Sequential redesign of a minibinder against a winged helix-turn-helix domain

The binder covers a continuous surface of the target made up of its first strand, the helix that follows, a nearby loop and the chain's C-terminal end. The target is a winged helix-turn-helix domain-containing protein from Pseudonocardiaceae, a fold that commonly binds DNA. All structures and binding outcomes described here were computed; none was measured in a laboratory.

Target sequence: MTHTVRVHDRPVPLTRKEFELLTLLACHPGDVVGRRQILRQVWDDDDLTRSRTIDTHVNSLRRKLGSSDWVVTVRGVGFRLAEI
Starting binder sequence: MRERRRKKVVLELELTFKVDDNEFTLKITFYREKNGKEVELHLEVTYGGKTHDARIKRDKRPEVSEAIFSLLRNEPSSKTVKELIEALEKISKQ

Backbone model:
């Protein structure tokens, strides 16, 4: 299985989990995806006490995508994809 | 308007793998106008030498998301590819 991501034609190397997280957010652009749904769909897990793994991956996505505007934190709920 | 073409940040995600000796490619393109009203999600699936594509409206995104993640998480199979293609065809017939 091969996966690639491009931002303005620039390749961005992602891990499998980073790719899956980004794909999930991109499937719901502008909509908040909740932490429980993210854990279930990307990590096959429903234990919210482990949701800090999401934050680690979001931070990595922000750095790799080159802008903090791509992923928005919605406190107490989850994350959404946005753009400038 | 038009000549300044409101800059749209384009995010393109592409994955490729083999399913039952056929190559499967899914391309997801995302962009948004600065005004926030024109968010577009475009999917293109190539499988068995055929291409299926659709622009995904907001009310159809959950169905498409479920089909994509069934493919990504569980087991890539001709069944999950068929489900994704059916979802895309249903959306394009709107």
């Amino acid at each position: 299985m091969t996966h690639t991501v491009r931002v303005h034609d620039r390749p961005v190397p992602l891990t499998r989990k980073e790719f899956e997280l980004l794909t999930l957010l991109a499937c719901h652009p502008g909509d908040v995806v909740g932490r429980r749904q993210i854990l279930r769909q990307v990590w096959d897990d429903d234990d919210l006490t482990r949701s800090r793994t999401i934050d680690t991956h979001v931070n990595s996505l922000r750095r790799k995508l080159g802008s903090s505007d791509w992923v928005v934190t919605v406190r107490g709920v989850g994350f959404r994809l946005a753009e400038i | 308007m038009r000549e300044r073409r409101r800059k749209k940040v384009v995010l393109e995600l592409e994955l490729t793998f083999k399913v039952d000796d056929n190559e499967f490619t899914l391309k997801i393109t995302f962009y948004r106008e600065k005004n926030g009203k024109e968010v577009e999600l475009h999917l293109e699936v190539t499988y068995g030498g055929k291409t299926h594509d659709a622009r995904i409206k907001r009310d159809k995104r959950p169905e498409v998301s479920e089909a994509i993640f069934s493919l990504l998480r569980n087991e890539p199979s001709s069944k999950t590819v068929k489900e994704l293609i059916e979802a895309l065809e249903k959306i394009s017939k709107q």

In the starting model, the first strand of the binder ran alongside the target's first strand. Backbone hydrogen bonds joined binder residues V10, E12, E14 and T16 to target residues H8, R6, T4 and T2. Between them, the binder's L11, L13 and L15 turned towards the target's nonpolar surface, including L22 and F19. The binder's long helix supplied the second half of the interface, with R61, S65, F69 and R73 lying over the target from P29 to D44. Each mutant below was compared with the template, the best design up to that point.

The first mutant carried E12Q and L13K, both on the binder's first strand. E12 held a backbone hydrogen bond to target R6, while L13 was buried against target V5, F19, L22 and T23. Swapping in both edits gave a binder predicted to be far weaker, and the template was kept. The model could not place either new residue reliably. A likely reason is that L13K put a charge into a nonpolar pocket, though the pair was not separated.

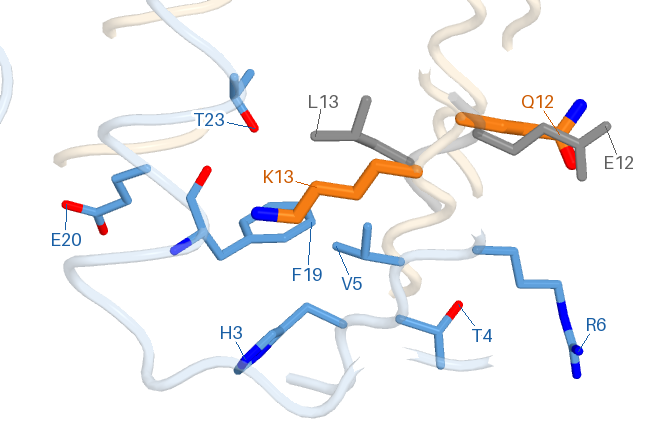
Close-up of L13K and E12Q laid onto the earlier design's pose, near target V5, R6, F19 and T23, with the old side chains gray, the new ones orange and the target's residues blue. Throughout, dashed lines are the polar contacts of just the one model drawn; only those that persist from model to model count as bonds in the text.

The second mutant combined F69M and R73L on the binder's helix. F69 packed against target E20, T23, L24 and Q41; R73 formed a salt bridge with target D44 and a hydrogen bond to the backbone of R40. Against the target, the two edits together were predicted to be favorable, and both were carried forward. M69 kept every contact of the phenylalanine, and L73 still touched D44. The contacts do not show why losing the salt bridge was tolerated.

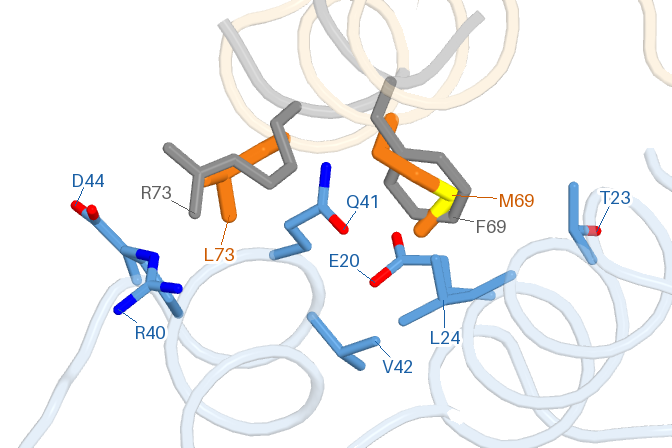
Close-up of F69M and R73L, with target E20, T23, L24, R40, Q41 and D44.

S65E and L72Y came next, also on the helix. S65 packed on target C27 and H28 and hydrogen-bonded to H28; L72 packed on E20 and T23, and its backbone bonded to R16. The edits appeared strongly detrimental to predicted binding, so the template stood. E65 retained the serine's contacts. Y72 gained a hydrogen bond to T23 but lost the backbone bond to R16, and neighboring M69 lost its contacts with E20 and T23. The larger tyrosine may have disturbed this packing.

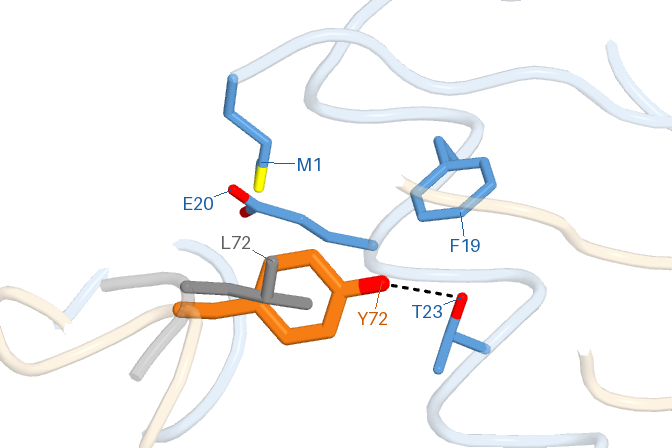
Close-up of L72Y, with target M1, F19, E20 and T23.

The fourth mutant paired E12R on the strand with R61Q on the helix. E12 offered its backbone bond to target R6, and R61 packed on target P29. This variant was predicted to bind the target worse, and neither edit was kept. R12 preserved the backbone bond and even added a salt bridge with target D9, while Q61 stayed against P29. The contacts therefore do not explain the loss.

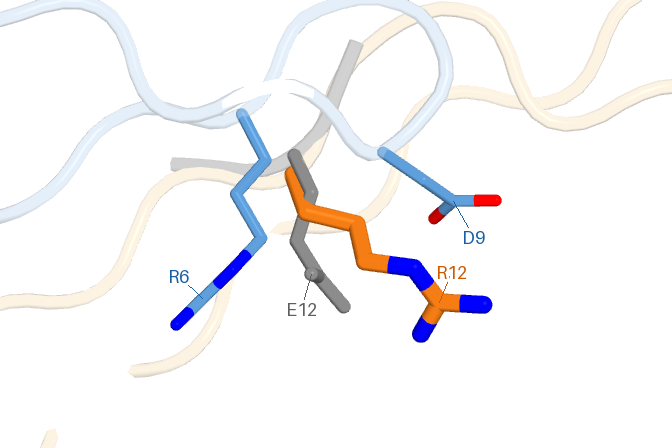
Close-up of E12R, with target R6 and D9.

E12D and F17E followed, both on the first strand. E12 again contributed its backbone bond to target R6, and F17, near the strand's end, packed on target M1. The predicted binding of this mutant was about on par with that of the template, which was retained. D12 kept the bond to R6 and E17 still touched M1. Because the pairing at position 12 runs through the backbone, shortening its acidic side chain probably cost little.

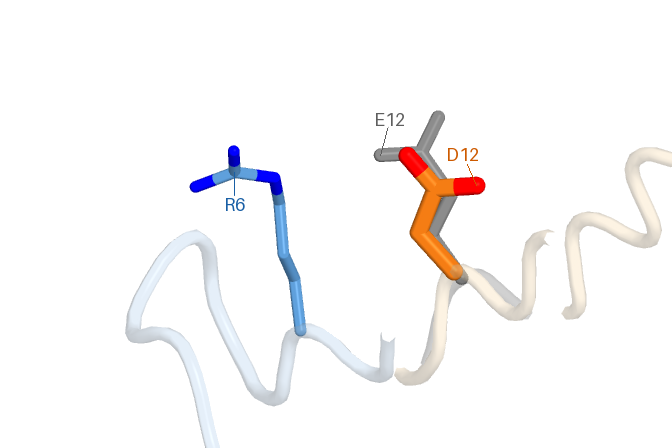
Close-up of E12D, with target R6.

In the sixth mutant, L15A altered the first strand and V39L a loop. L15 packed on target H3 and F19, and V39 on target P29. With both edits in place, the binder was predicted to be stronger, and A15 and L39 joined the template. A15 still met F19 and now touched M1 instead of H3, while L39 shifted to E83. The smaller alanine may have fitted more easily against the target here, but the effect cannot be divided between the edits.

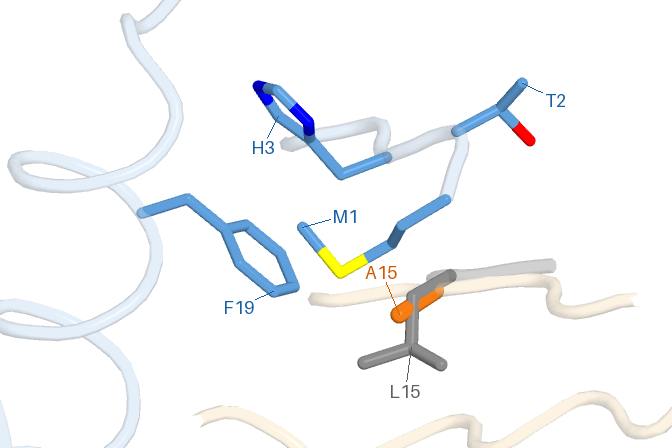
Close-up of L15A, with target M1, T2, H3 and F19.

A15N and M69V were then tested together. A15 lay against target M1 and F19, and M69 spanned target E20, T23, L24 and Q41. For the target, the pair was predicted to be highly unfavorable, and the template was unchanged. N15 kept only F19, and V69 kept only Q41. The shorter valine probably could not cover the surface that methionine had reached, although the polar asparagine may also have contributed.

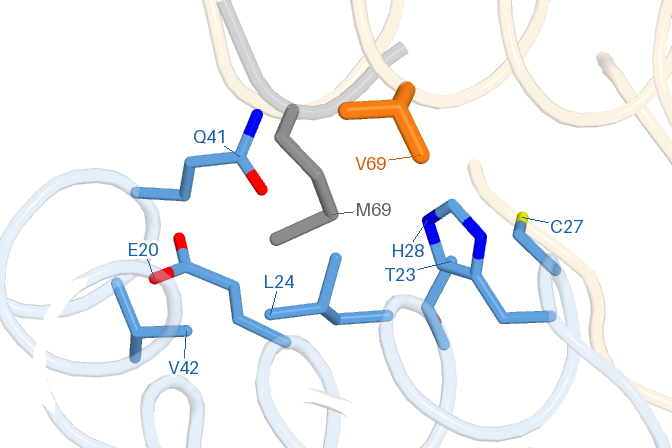
Close-up of M69V, with target E20, T23, L24 and Q41.

The next mutant carried E14S on the strand and L72W on the helix. E14 made a backbone bond to target T4; L72 packed on target F19, E20 and T23, with its backbone bonded to R16. Together the edits appeared detrimental to predicted binding and were dropped. S14 kept its bond. W72 held the leucine's packing and added M1, but the backbone bond to R16 was gone. Tryptophan's bulk may have fitted poorly.

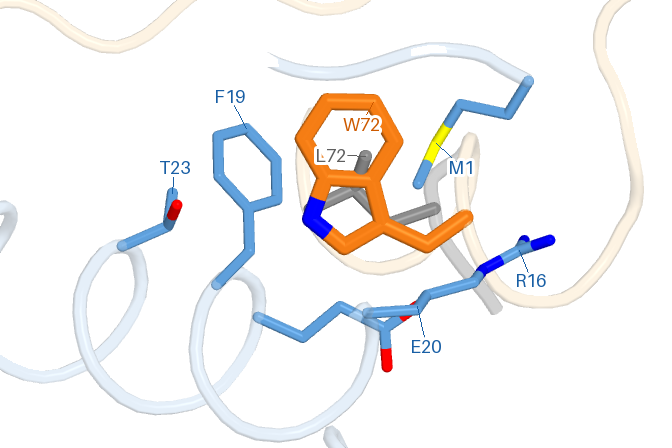
Close-up of L72W, with target M1, R16, F19, E20 and T23.

L13K returned in the ninth mutant, now beside A15L. L13 still filled the pocket formed by target V5, F19, L22 and T23, and A15 rested on M1 and F19. This variant was predicted to bind the target far worse, leaving the template in place. Neither new residue could be placed reliably. A charged lysine in nonpolar surroundings is again the likeliest problem, with the contribution of A15L unresolved.

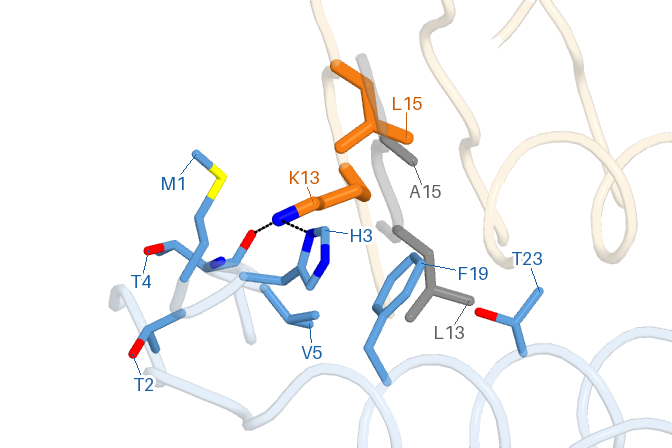
Close-up of L13K and A15L, with target M1, V5, F19 and T23.

R61E and M69P were introduced next on the helix. R61 packed on target P29, and M69 on target E20, T23, L24 and Q41. The binding of this mutant was predicted to be far weaker than that of the template, which was kept. E61 lost steady contact with the target, and P69 only grazed L24. Proline commonly disrupts helices, which may account for much of the damage.

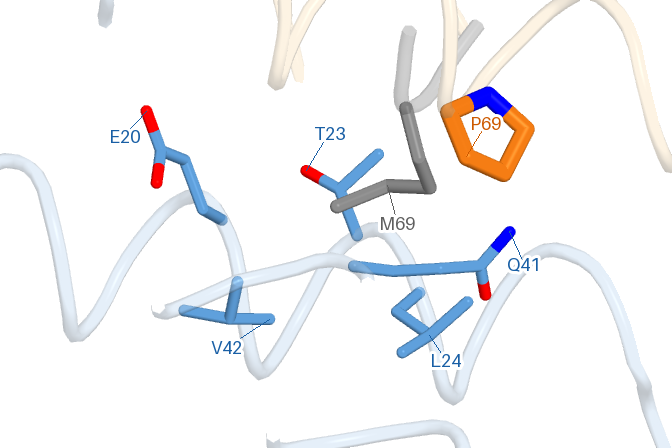
Close-up of M69P, with target E20, T23, L24 and Q41.

The eleventh mutant joined E14K on the strand to R61Y on the helix. E14 contributed its backbone bond to target T4, and R61 packed on target P29. With these edits the binder was predicted to be stronger, and both entered the template. K14 kept the bond to T4 and Y61 stayed on P29. An aromatic ring generally packs well against proline, a plausible but unisolated source of the gain.

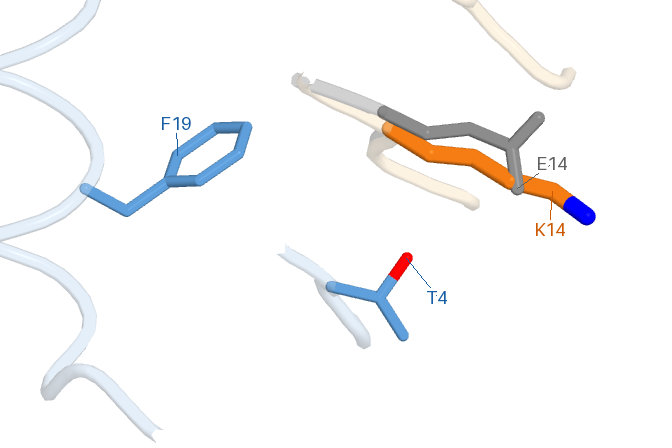
Close-up of E14K, with target T4 and F19.

K8V and V10I were placed near the start of the first strand. K8 had no steady contact with the target, whereas V10 packed on target H8 and I84 and formed a backbone bond to H8. Taken together, the edits were predicted to have almost no effect, and the template was retained. V8 remained out of contact, and I10 reproduced all of the valine's contacts, as expected for two similar nonpolar side chains.

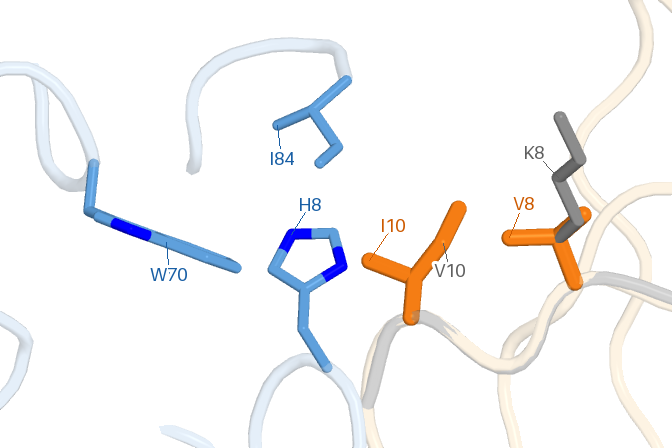
Close-up of V10I and K8V, with target H8, W70 and I84.

V9K and L73R followed, one on the strand and one on the helix. V9 lay at the edge of the interface near target H8, and L73 packed on target D44. The edits appeared detrimental to predicted binding, and neither was adopted. K9 made only slight contact with H8 and D9. R73 touched Q41 and D44 and hydrogen-bonded to the backbone of Q41, so the contacts do not explain the decline.

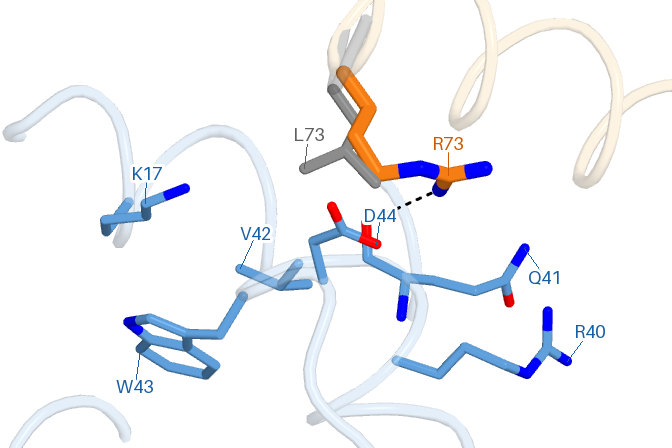
Close-up of L73R, with target R40, Q41 and D44.

V10I reappeared in the next mutant, this time with L13I. V10 held its contacts with target H8 and I84, and L13 packed on target V5, F19, L22 and T23. The variant was predicted to bind the target worse, and the template remained. I10 again matched valine, but I13 lost V5 and L22. Isoleucine's different shape, at the same size, probably filled this pocket less well.

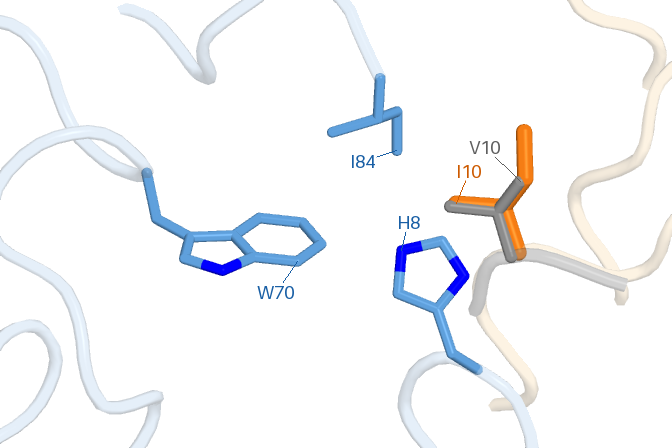
Close-up of V10I, with target H8, W70 and I84.

P62S and L72V were then made on the helix. P62 had no steady contact with the target; L72 packed on target F19, E20 and T23 and bonded through its backbone to R16. Predicted binding was weaker than that of the template, so both edits were set aside. S62 remained out of contact. V72 kept the packing but not the bond to R16, and the smaller side chain may have filled the space less fully.

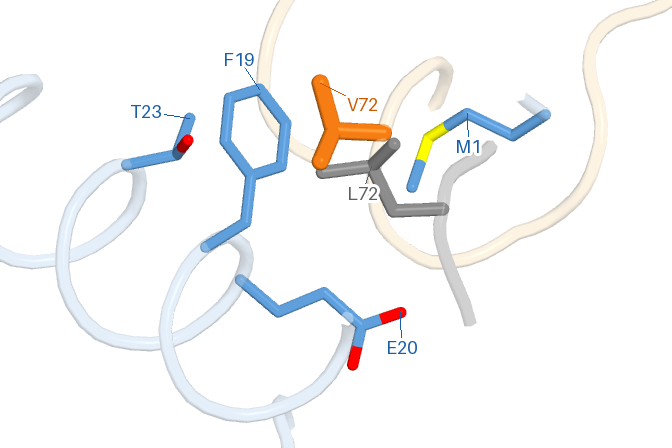
Close-up of L72V, with target M1, F19, E20 and T23.

The last mutant combined L13I on the first strand with I28V on the second. L13 occupied its pocket of target V5, F19, L22 and T23, and I28 lightly touched T23. Swapping in the two edits left a binder predicted to be far weaker, and the template stood. I13 kept only F19 and T23, V28 lost its slight contact, and the bond between binder E66 and target Q41 disappeared. Poorer filling of the pocket is the probable cause.

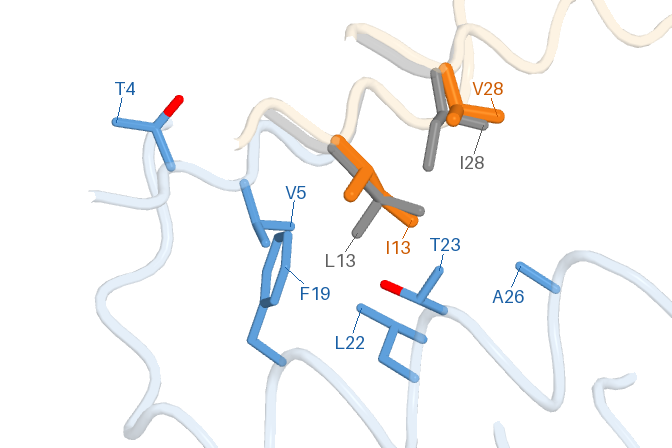
Close-up of L13I and I28V, with target V5, F19, L22, T23 and A26.

The best design was therefore the eleventh mutant, which carried F69M, R73L, L15A, V39L, E14K and R61Y. Its predicted binding was far stronger than that of the starting design.

Final binder sequence: MRERRRKKVVLELKATFKVDDNEFTLKITFYREKNGKELELHLEVTYGGKTHDARIKRDKYPEVSEAIMSLLLNEPSSKTVKELIEALEKISKQ

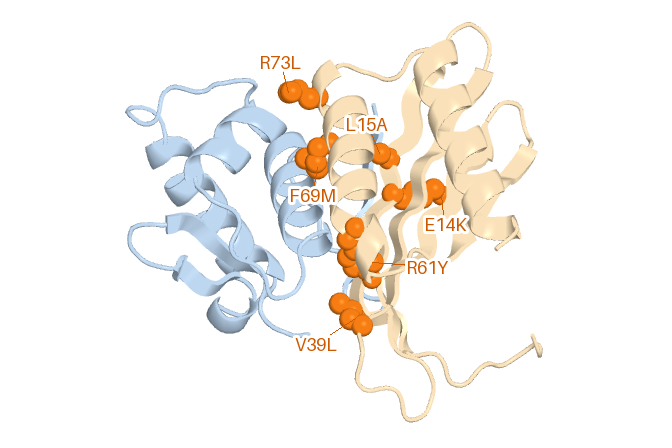
The whole final complex, with the target pale blue, the binder pale orange and the side chains that differ from the start shown as orange spheres.

Overall, the predictions favor a binder strand that pairs with the target's first strand and a helix that packs beside it. Position 13 carried the clearest demand: leucine suited the pocket of target V5, F19, L22 and T23, while every mutant with lysine or isoleucine there was predicted to be weaker. Leucine was also favored at 72, since tyrosine, tryptophan and valine all accompanied losses, as did the missing backbone bond to R16. At 69, a long, flexible methionine was favored over valine or proline. Position 15 seemed to want a small nonpolar residue, and 61 an aromatic one against target P29, while leucine at 73 fared better than arginine; these three readings rest on paired edits. Position 10 accepted valine or isoleucine, and at 12 and 14 the backbone bonds persisted through most changes, leaving the side chains' own roles uncertain. The predictions advise against charge in the pocket at 13, proline within the helix, and judging an edit only by the polar contacts it adds.